The starting design was a 92-residue minibinder set against a phage head-tail adaptor. All structures and outcomes described here came from computation, and none was measured.

Target: MKIGKMDKRITLLRPIPSEDGYGGFHTDYEEEGKIWAQVIQTNYAEQEAQGTLMNREQLRLKIRPRKDIRRGWQFKLSGEIYEIETVDNTYRDSTTLIVHRYEQGV

Starting binder: SRILEVMKEFKVKARIDGESPNKIPIDLEVTDEDGRTSKVFLTFRRNKDGTYRLRIARVINRKSKKAIRVLLGLLQNEEEVSELVAAVEALQ

Predicted structure:
């Protein structure tokens, strides 16, 4: 895999059981590492959530092959938190992630 | 304010990690009295009326358990959230 096309640095977050007591019961993560990624597709869709119009941003990312990432992991990219929906390991030379985040529309 | 006192006591380092018109992502590095550190990724959203609400909190490598417990408890209070956001914005 050509590293030069992977120009986005993401911080991988693996969910762990939270030490709940302050309202955070599924918000704890271990930093699994910082890795390079290529954003190969971006899609936007409008959704209504909680009475507010929201934009759902979905990305398709390519990363170096690895088998530990699961649905529900998250990552940080440029100050934004994405949730991993799908992990596709069908190719030997890469792992593909489908991820999303929400932002409020006008 | 209590959150600012706690930030000083635990030597919390804070920075804004990006910006958009309606979101303020704030990264905290939190060290407790035993020298153990954790990170907290916070995202605040600015309401139309100028108040703030916490939308996302992600605790990373919870090694500073005492400091994190105190901070998360304070962040359940709307006034403490507003105090934190104002303080971090003033530092930028």
């Amino acid at each position: 895999m050509k590293i030069g096309k992977m120009d986005k640095r993401i911080t991988l977050l693996r969910p762990i059981p939270s030490e709940d007591g302050y309202g955070g019961f599924h918000t704890d993560y271990e930093e699994e590492g910082k890795i390079w990624a290529q954003v190969i597709q971006t899609n936007y869709a409008e959704q209504e959530a909680q009475g507010t119009l929201m934009n759902r941003e979905q990305l398709r990312l390519k990363i170096r092959p690895r088998k530990d990432i699961r649905r529900g992991w998250q990552f940080k990219l440029s100050g934004e938190i994405y949730e991993i929906e799908t992990v596709d390991n069908t190719y030997r030379d890469s792992t593909t992630l489908i991820v999303h985040r929400y932002e409020q529309g006008v | 304010s209590r959150i600012l006192e706690v930030m000083k006591e635990f030597k919390v380092k804070a920075r804004i990690d990006g910006e958009s018109p309606n979101k303020i992502p704030i990264d905290l590095e939190v060290t407790d009295e035993d020298g153990r550190t954790s990170k907290v990724f916070l995202t605040f959203r600015r309401n139309k009326d100028g108040t703030y609400r916490l939308r996302i909190a992600r605790v990373i490598n919870r090694k500073s358990k005492k400091a994190i417990r105190v901070l998360l408890g304070l962040l359940q209070n709307e006034e403490e959230v507003s105090e934190l956001v104002a303080a971090v914005e003033a530092l930028q």

The binder's fourth strand and the following loop ran along the target's backbone, with V59 and N61 hydrogen-bonding to target Y29. Binder F41 and I60 rested on target L13. Around them lay salt bridges, from binder D17 and D27 to K76, K23 to E80, and K39 to E31, while the binder's second helix leaned on target Y22.

## Mutant 1: positions 56 and 61

The mutations were I to V at position 56, which grazed target I81, and N to H at position 61, which hydrogen-bonded to the backbone of target Y29 and E31. The pair was predicted to destabilize the complex. No reliable pose emerged. Histidine may have fitted the backbone pairing poorly, but neither mutation was tested alone.

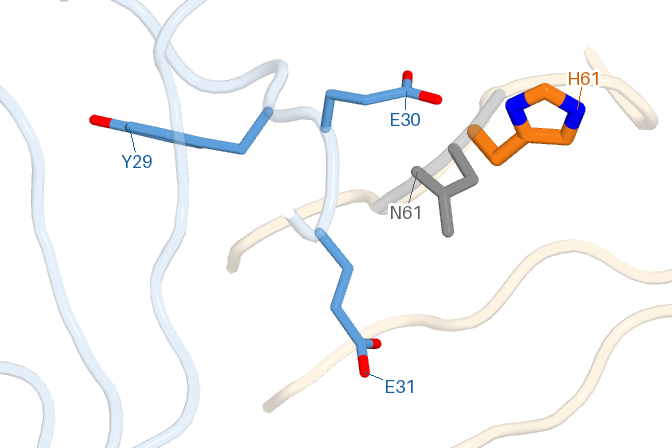
N to H at position 61 near target Y29, E30 and E31, with the old side chain gray, the new one orange and target residues blue. Throughout, dashed lines are the polar contacts of just the one model drawn; only those that persist from model to model count as bonds in the text.

## Mutant 2: position 27

D to W at position 27 replaced a strand 2 residue that formed a salt bridge with target K76. Predicted affinity fell. The model could not place the binder confidently, plausibly because a bulky neutral ring cannot balance lysine's charge.

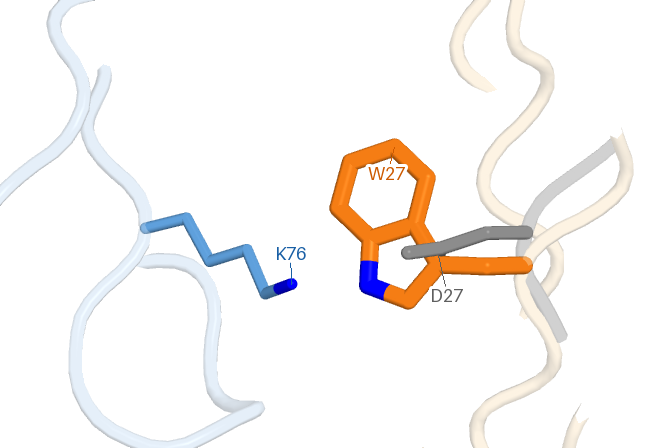
D to W at position 27, beside target K76.

## Mutant 3: positions 56 and 60

In strand 4, I to Y at position 56, at the fringe of target I81, came with I to T at position 60, which lay against target L13 and E31. This mutant was much less likely to bind, by the model. Its pose was uncertain. Tyrosine's bulk or a polar threonine beside leucine could have been responsible.

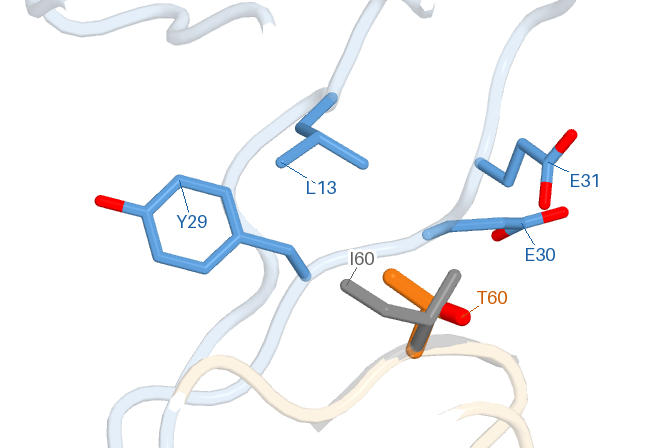
I to T at position 60, with target L13 and Y29 to E31.

## Mutant 4: positions 15 and 23

R to K at position 15, which had no lasting target contact, accompanied K to R at position 23, which bridged to target E80 and touched E103. Predicted affinity hardly moved, and the starting design stayed. R23 lost both contacts and remained near the like-charged R101, while binder L54 and A57 reached target F25, perhaps compensating.

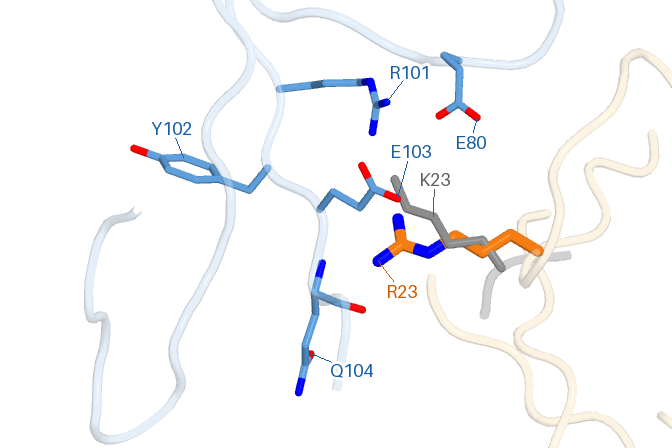
K to R at position 23, with target E80 and R101 to Q104.

## Mutant 5: position 60

I to V at position 60 trimmed one carbon from a side chain touching target L13 and E31. The mutation was predicted to stabilize the complex, and this became the running best. Valine kept both contacts, and binder K23 gained a salt bridge to target E103. A smaller hydrophobic residue may have let the strand settle more comfortably.

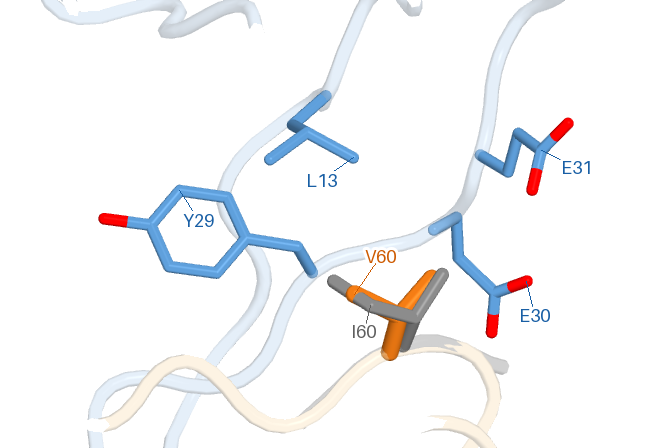
I to V at position 60, with target L13 and Y29 to E31.

## Mutant 6: position 25

P to W at position 25 replaced a strand 2 proline lying against target G79. Predicted affinity fell sharply. No dependable pose was found, suggesting that the large ring was not accommodated in this particular sequence.

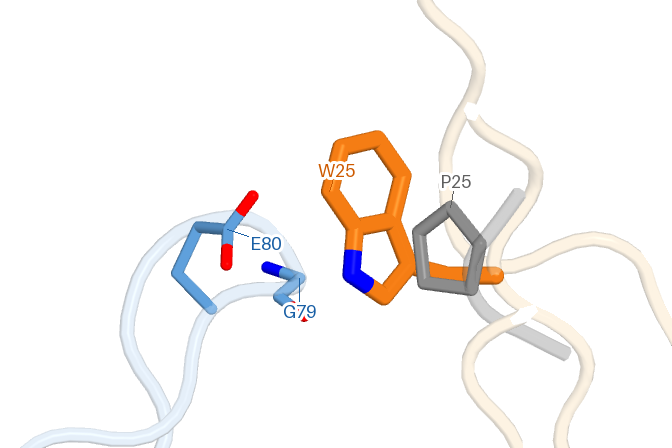
P to W at position 25, beside target G79 and E80.

## Mutant 7: positions 55 and 62

R to Y at position 55, which brushed target M54, was paired with R to L at position 62, a loop residue bridging to target D20 and D28. Together they were predicted to be harmful. Y55 found no steady partner, and L62 lay on target Y22. Losing the loop's salt bridges, along with binder K23's bridge to E103, probably outweighed the new packing.

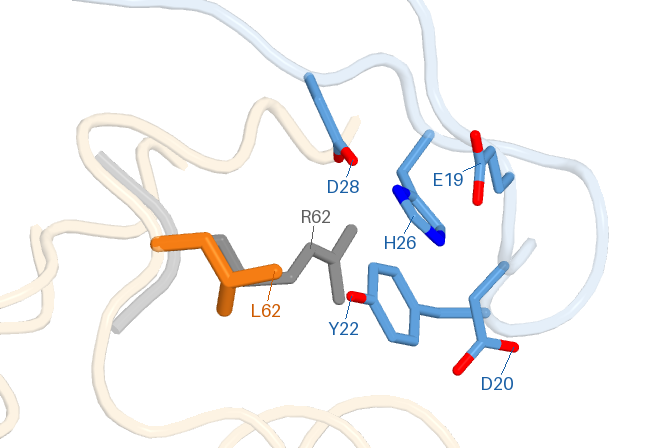
R to L at position 62, with target D20, Y22 and D28.

## Mutant 8: positions 25 and 41

P to W at position 25, next to target G79, was combined with F to Y at position 41, whose ring sat on target L13 and K76. By the model, binding became much less likely. The pose was unresolved, as with W25 alone, so little could be learned about tyrosine.

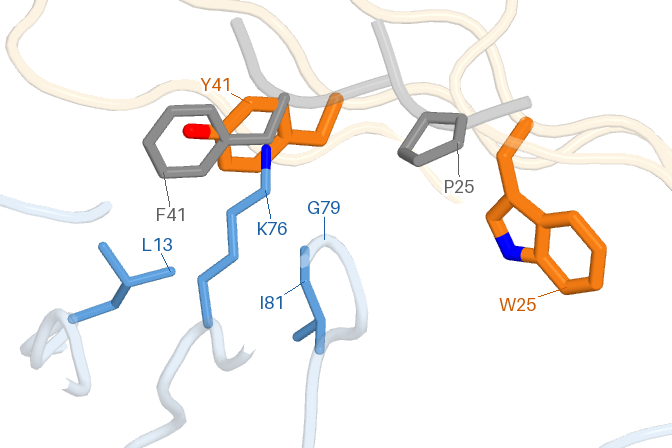
F to Y at position 41 and P to W at position 25, with target L13, K76, G79 and I81.

## Mutant 9: position 58

R to M at position 58 replaced a strand 4 arginine that lay on target Y29 and hydrogen-bonded to Q74. It was predicted to be harmless but offered no gain, so arginine stayed. Methionine touched Y29 and I81, and that hydrophobic packing may have offset the lost hydrogen bond.

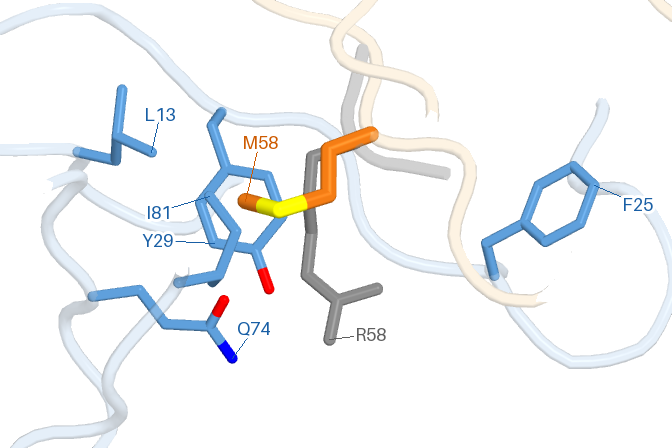
R to M at position 58, with target Y29, Q74 and I81.

## Mutant 10: positions 23 and 61

K to E at position 23, which bridged to target E80 and E103, came with N to E at position 61, which bonded to the backbone of target Y29 and E31. The pair was predicted to destabilize the complex severely. The binder had no convincing placement. Both new acids would have faced target glutamates, so either could have caused repulsion.

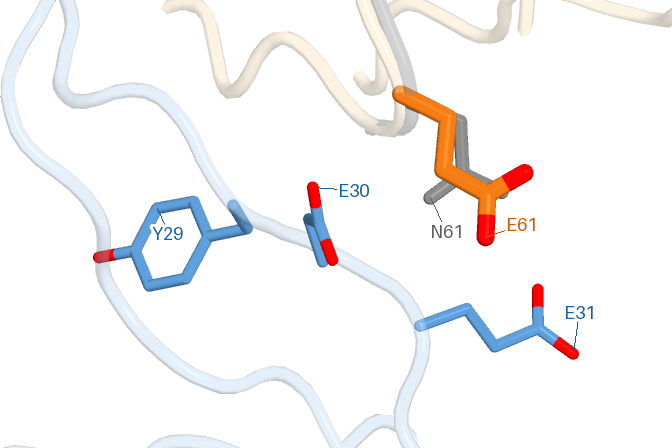
N to E at position 61, with target Y29, E30 and E31.

## Mutant 11: positions 25 and 72

P to W at position 25, against target G79, was joined by L to Q at position 72, a helix 2 residue with no steady contact in the running best. Predicted affinity rose greatly, making this the new running best.

The pose shifted. W25 lay across target G79 and E80 and hydrogen-bonded to the G79 backbone, while Q72 touched target F25. Binder L54 and R55 engaged the target's tail, Q104 to V106, although salt bridges to E103 and D20 were lost. Since W25 alone had fared badly, glutamine apparently permitted a pose that suited the ring. Q72 was never tested without W25.

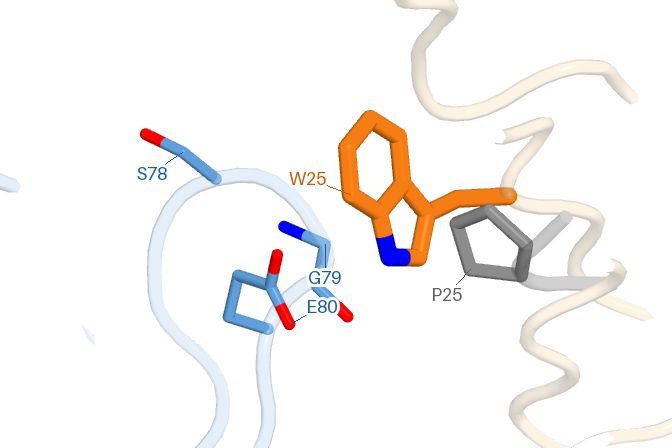
P to W at position 25, with target S78, G79 and E80.

## Mutant 12: position 41

F to Y at position 41 added a hydroxyl to the strand 3 ring resting on target L13 and K76. The model judged this mutant far less likely to bind. Tyrosine kept that packing and hydrogen-bonded to target E31, but binder L54 and R55 lost contacts with the tail. The new bond may have drawn the binder out of position.

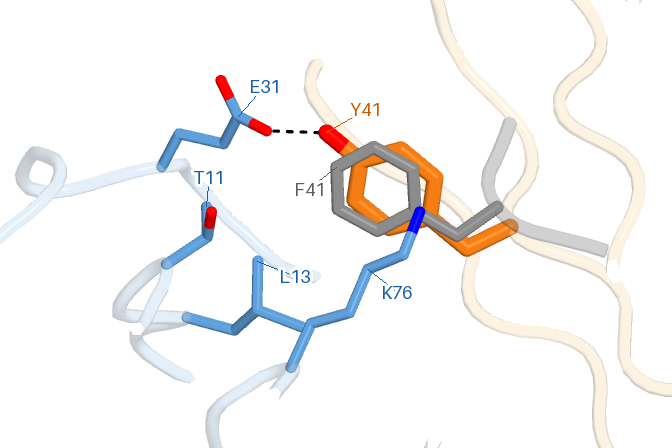
F to Y at position 41, with target L13, E31 and K76.

## Mutant 13: position 39

K to E at position 39 reversed a strand 3 charge that paired with target E31 and sat near target K34. The mutation was predicted to be very harmful. No trustworthy pose remained, suggesting that repulsion from E31 outweighed any attraction to K34.

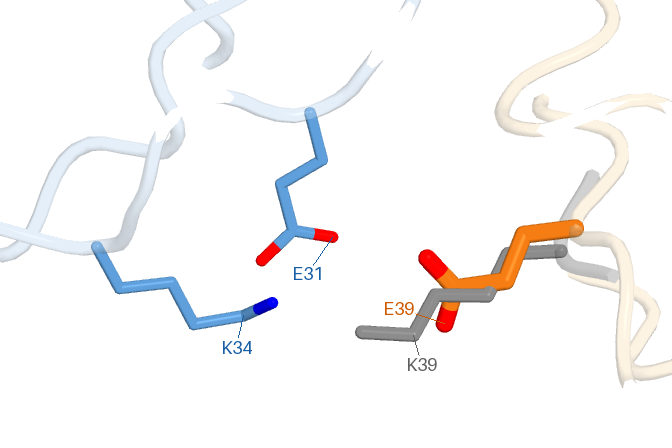
K to E at position 39, with target E31 and K34.

## Mutant 14: position 58

R to E at position 58 replaced an arginine that now touched target Y29, I81 and Y102 and hydrogen-bonded to Q74 and the G105 backbone. Predicted affinity fell steeply. The model settled on no clear pose. Methionine had been tolerated earlier, so the likely trouble was a shorter, acidic side chain among hydrophobic neighbors.

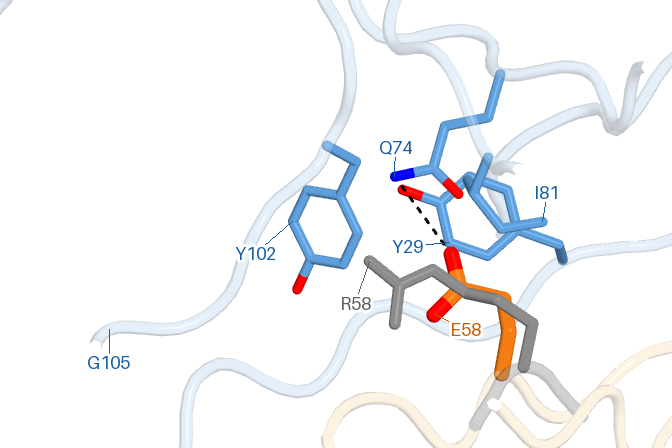
R to E at position 58, with target Y29, Q74, I81, Y102 and G105.

## Mutant 15: positions 34 and 63

Two binder loops changed, with D to K at position 34, which had no steady contact, and K to R at position 63, which grazed target E30. The pair was predicted to be helpful and became the running best. R63 formed a salt bridge with E30, while binder K34 still had no partner. The bridge was the likelier explanation, though the added overall positive charge may have contributed.

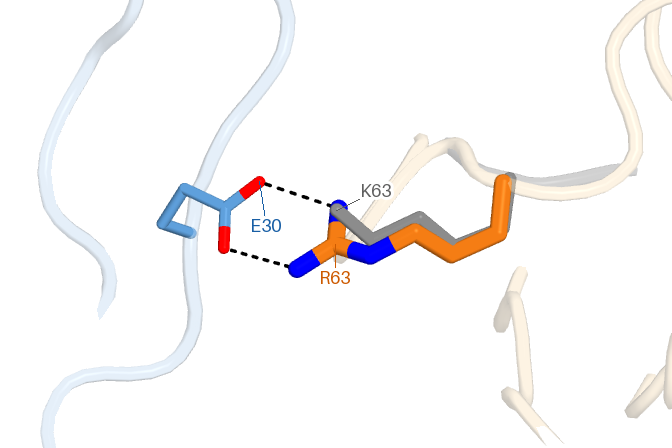
K to R at position 63, beside target E30.

## Mutant 16: position 41

F to H at position 41 put a smaller, polar ring where phenylalanine touched target L13 and K76. This was predicted to destabilize the complex strongly. Histidine kept K76 but lost L13, and strand 4 lost several contacts with the target's tail. Taken with tyrosine, this suggested that the site preferred a wholly nonpolar ring.

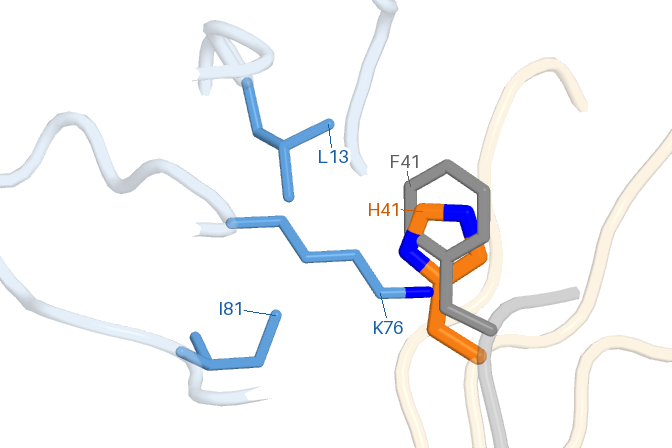
F to H at position 41, with target L13, K76 and I81.

## Mutant 17: positions 55 and 72

R to Y at position 55, which hydrogen-bonded to target Q104 and G105, came with Q to L at position 72, which by now had no steady contact. Binding was much less likely, by the model. The pose became uncertain. Tyrosine may have disturbed the tail, but the mutant also restored the unfavorable pairing of L72 with W25.

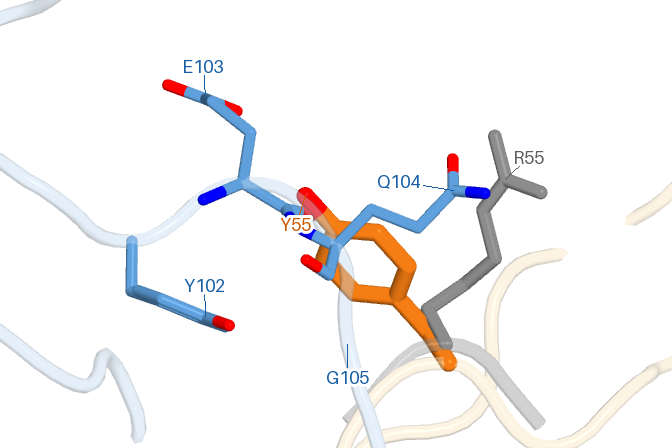
R to Y at position 55, overlaid on the earlier design's pose, with target Y102 to G105.

## Mutant 18: positions 56 and 62

I to K at position 56, which lay along target Y102 to Q104, accompanied R to P at position 62, which bridged to target D28. Predicted affinity fell a long way. K56 touched I81 instead, and binder R55 and A57 lost tail contacts. P62 touched target I16 and D28 but could form no salt bridge. Either loss could have mattered.

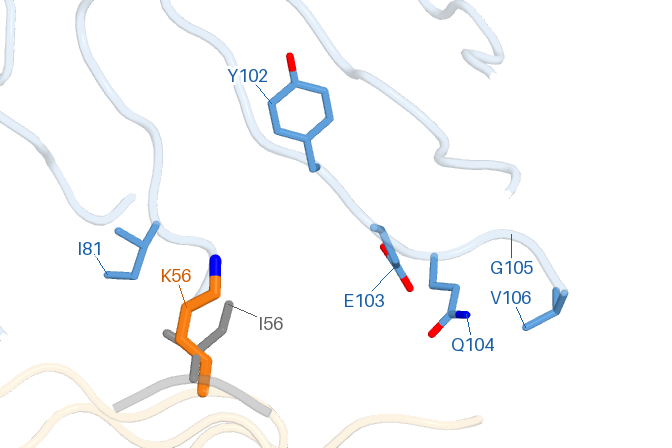
I to K at position 56, with target I81 and Y102 to V106.

## Mutant 19: positions 25 and 72

W to T at position 25, which covered target G79 and E80, was combined with Q to W at position 72, which had no stable partner. The combination was predicted to be highly harmful. T25 made no lasting contact, and W72 lay on target Y22, F25 and H26. The pose shifted, parting binder F41 from L13 and breaking R55's bonds to the tail, losses that the new packing apparently could not repay.

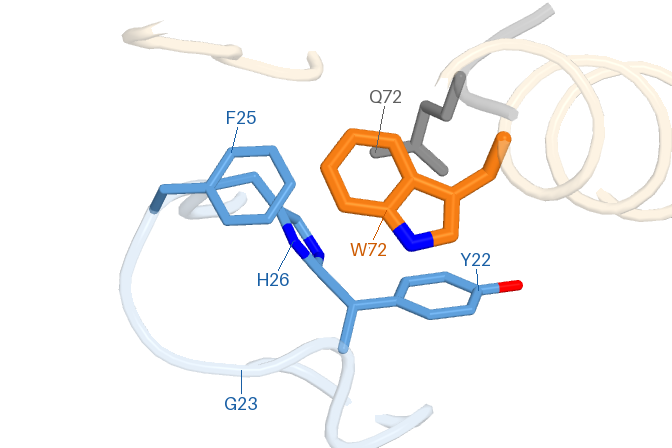
Q to W at position 72, with target Y22, G23, F25 and H26.

## The resulting design

The best design was mutant 15, carrying W25, K34, V60, R63 and Q72. It had a confidently modelled interface and was predicted to bind far better than the start.

Final binder: SRILEVMKEFKVKARIDGESPNKIWIDLEVTDEKGRTSKVFLTFRRNKDGTYRLRIARVVNRRSKKAIRVLQGLLQNEEEVSELVAAVEALQ

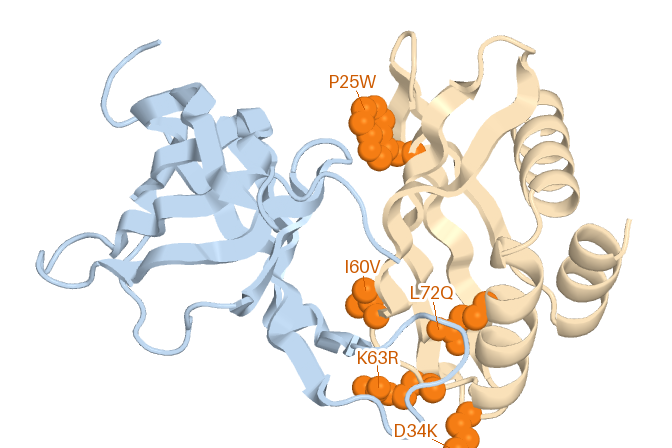
The whole final complex, with the target pale blue, the binder pale orange and side chains that differ from the start as orange spheres.

The predictions favored a binder whose strand 4 and following loop paired with the target's backbone at Y29 while holding its tail, Y102 to V106, through R55, I56 and R58. Against target L13 they favored nonpolar side chains, phenylalanine at 41 and valine at 60. Tryptophan at 25 suited target G79 and E80, but only with glutamine at 72 among the combinations tried.

Around that core, the model favored complementary charges: an acid at 27 for target K76, and bases at 23, 39, 62 and 63 for target E80, E31, D28 and E30, though only 27 and 39 were tested singly. It disfavored acids at 39 and 58, polar rings at 41, and new contacts that came at the cost of the hold on the target's tail.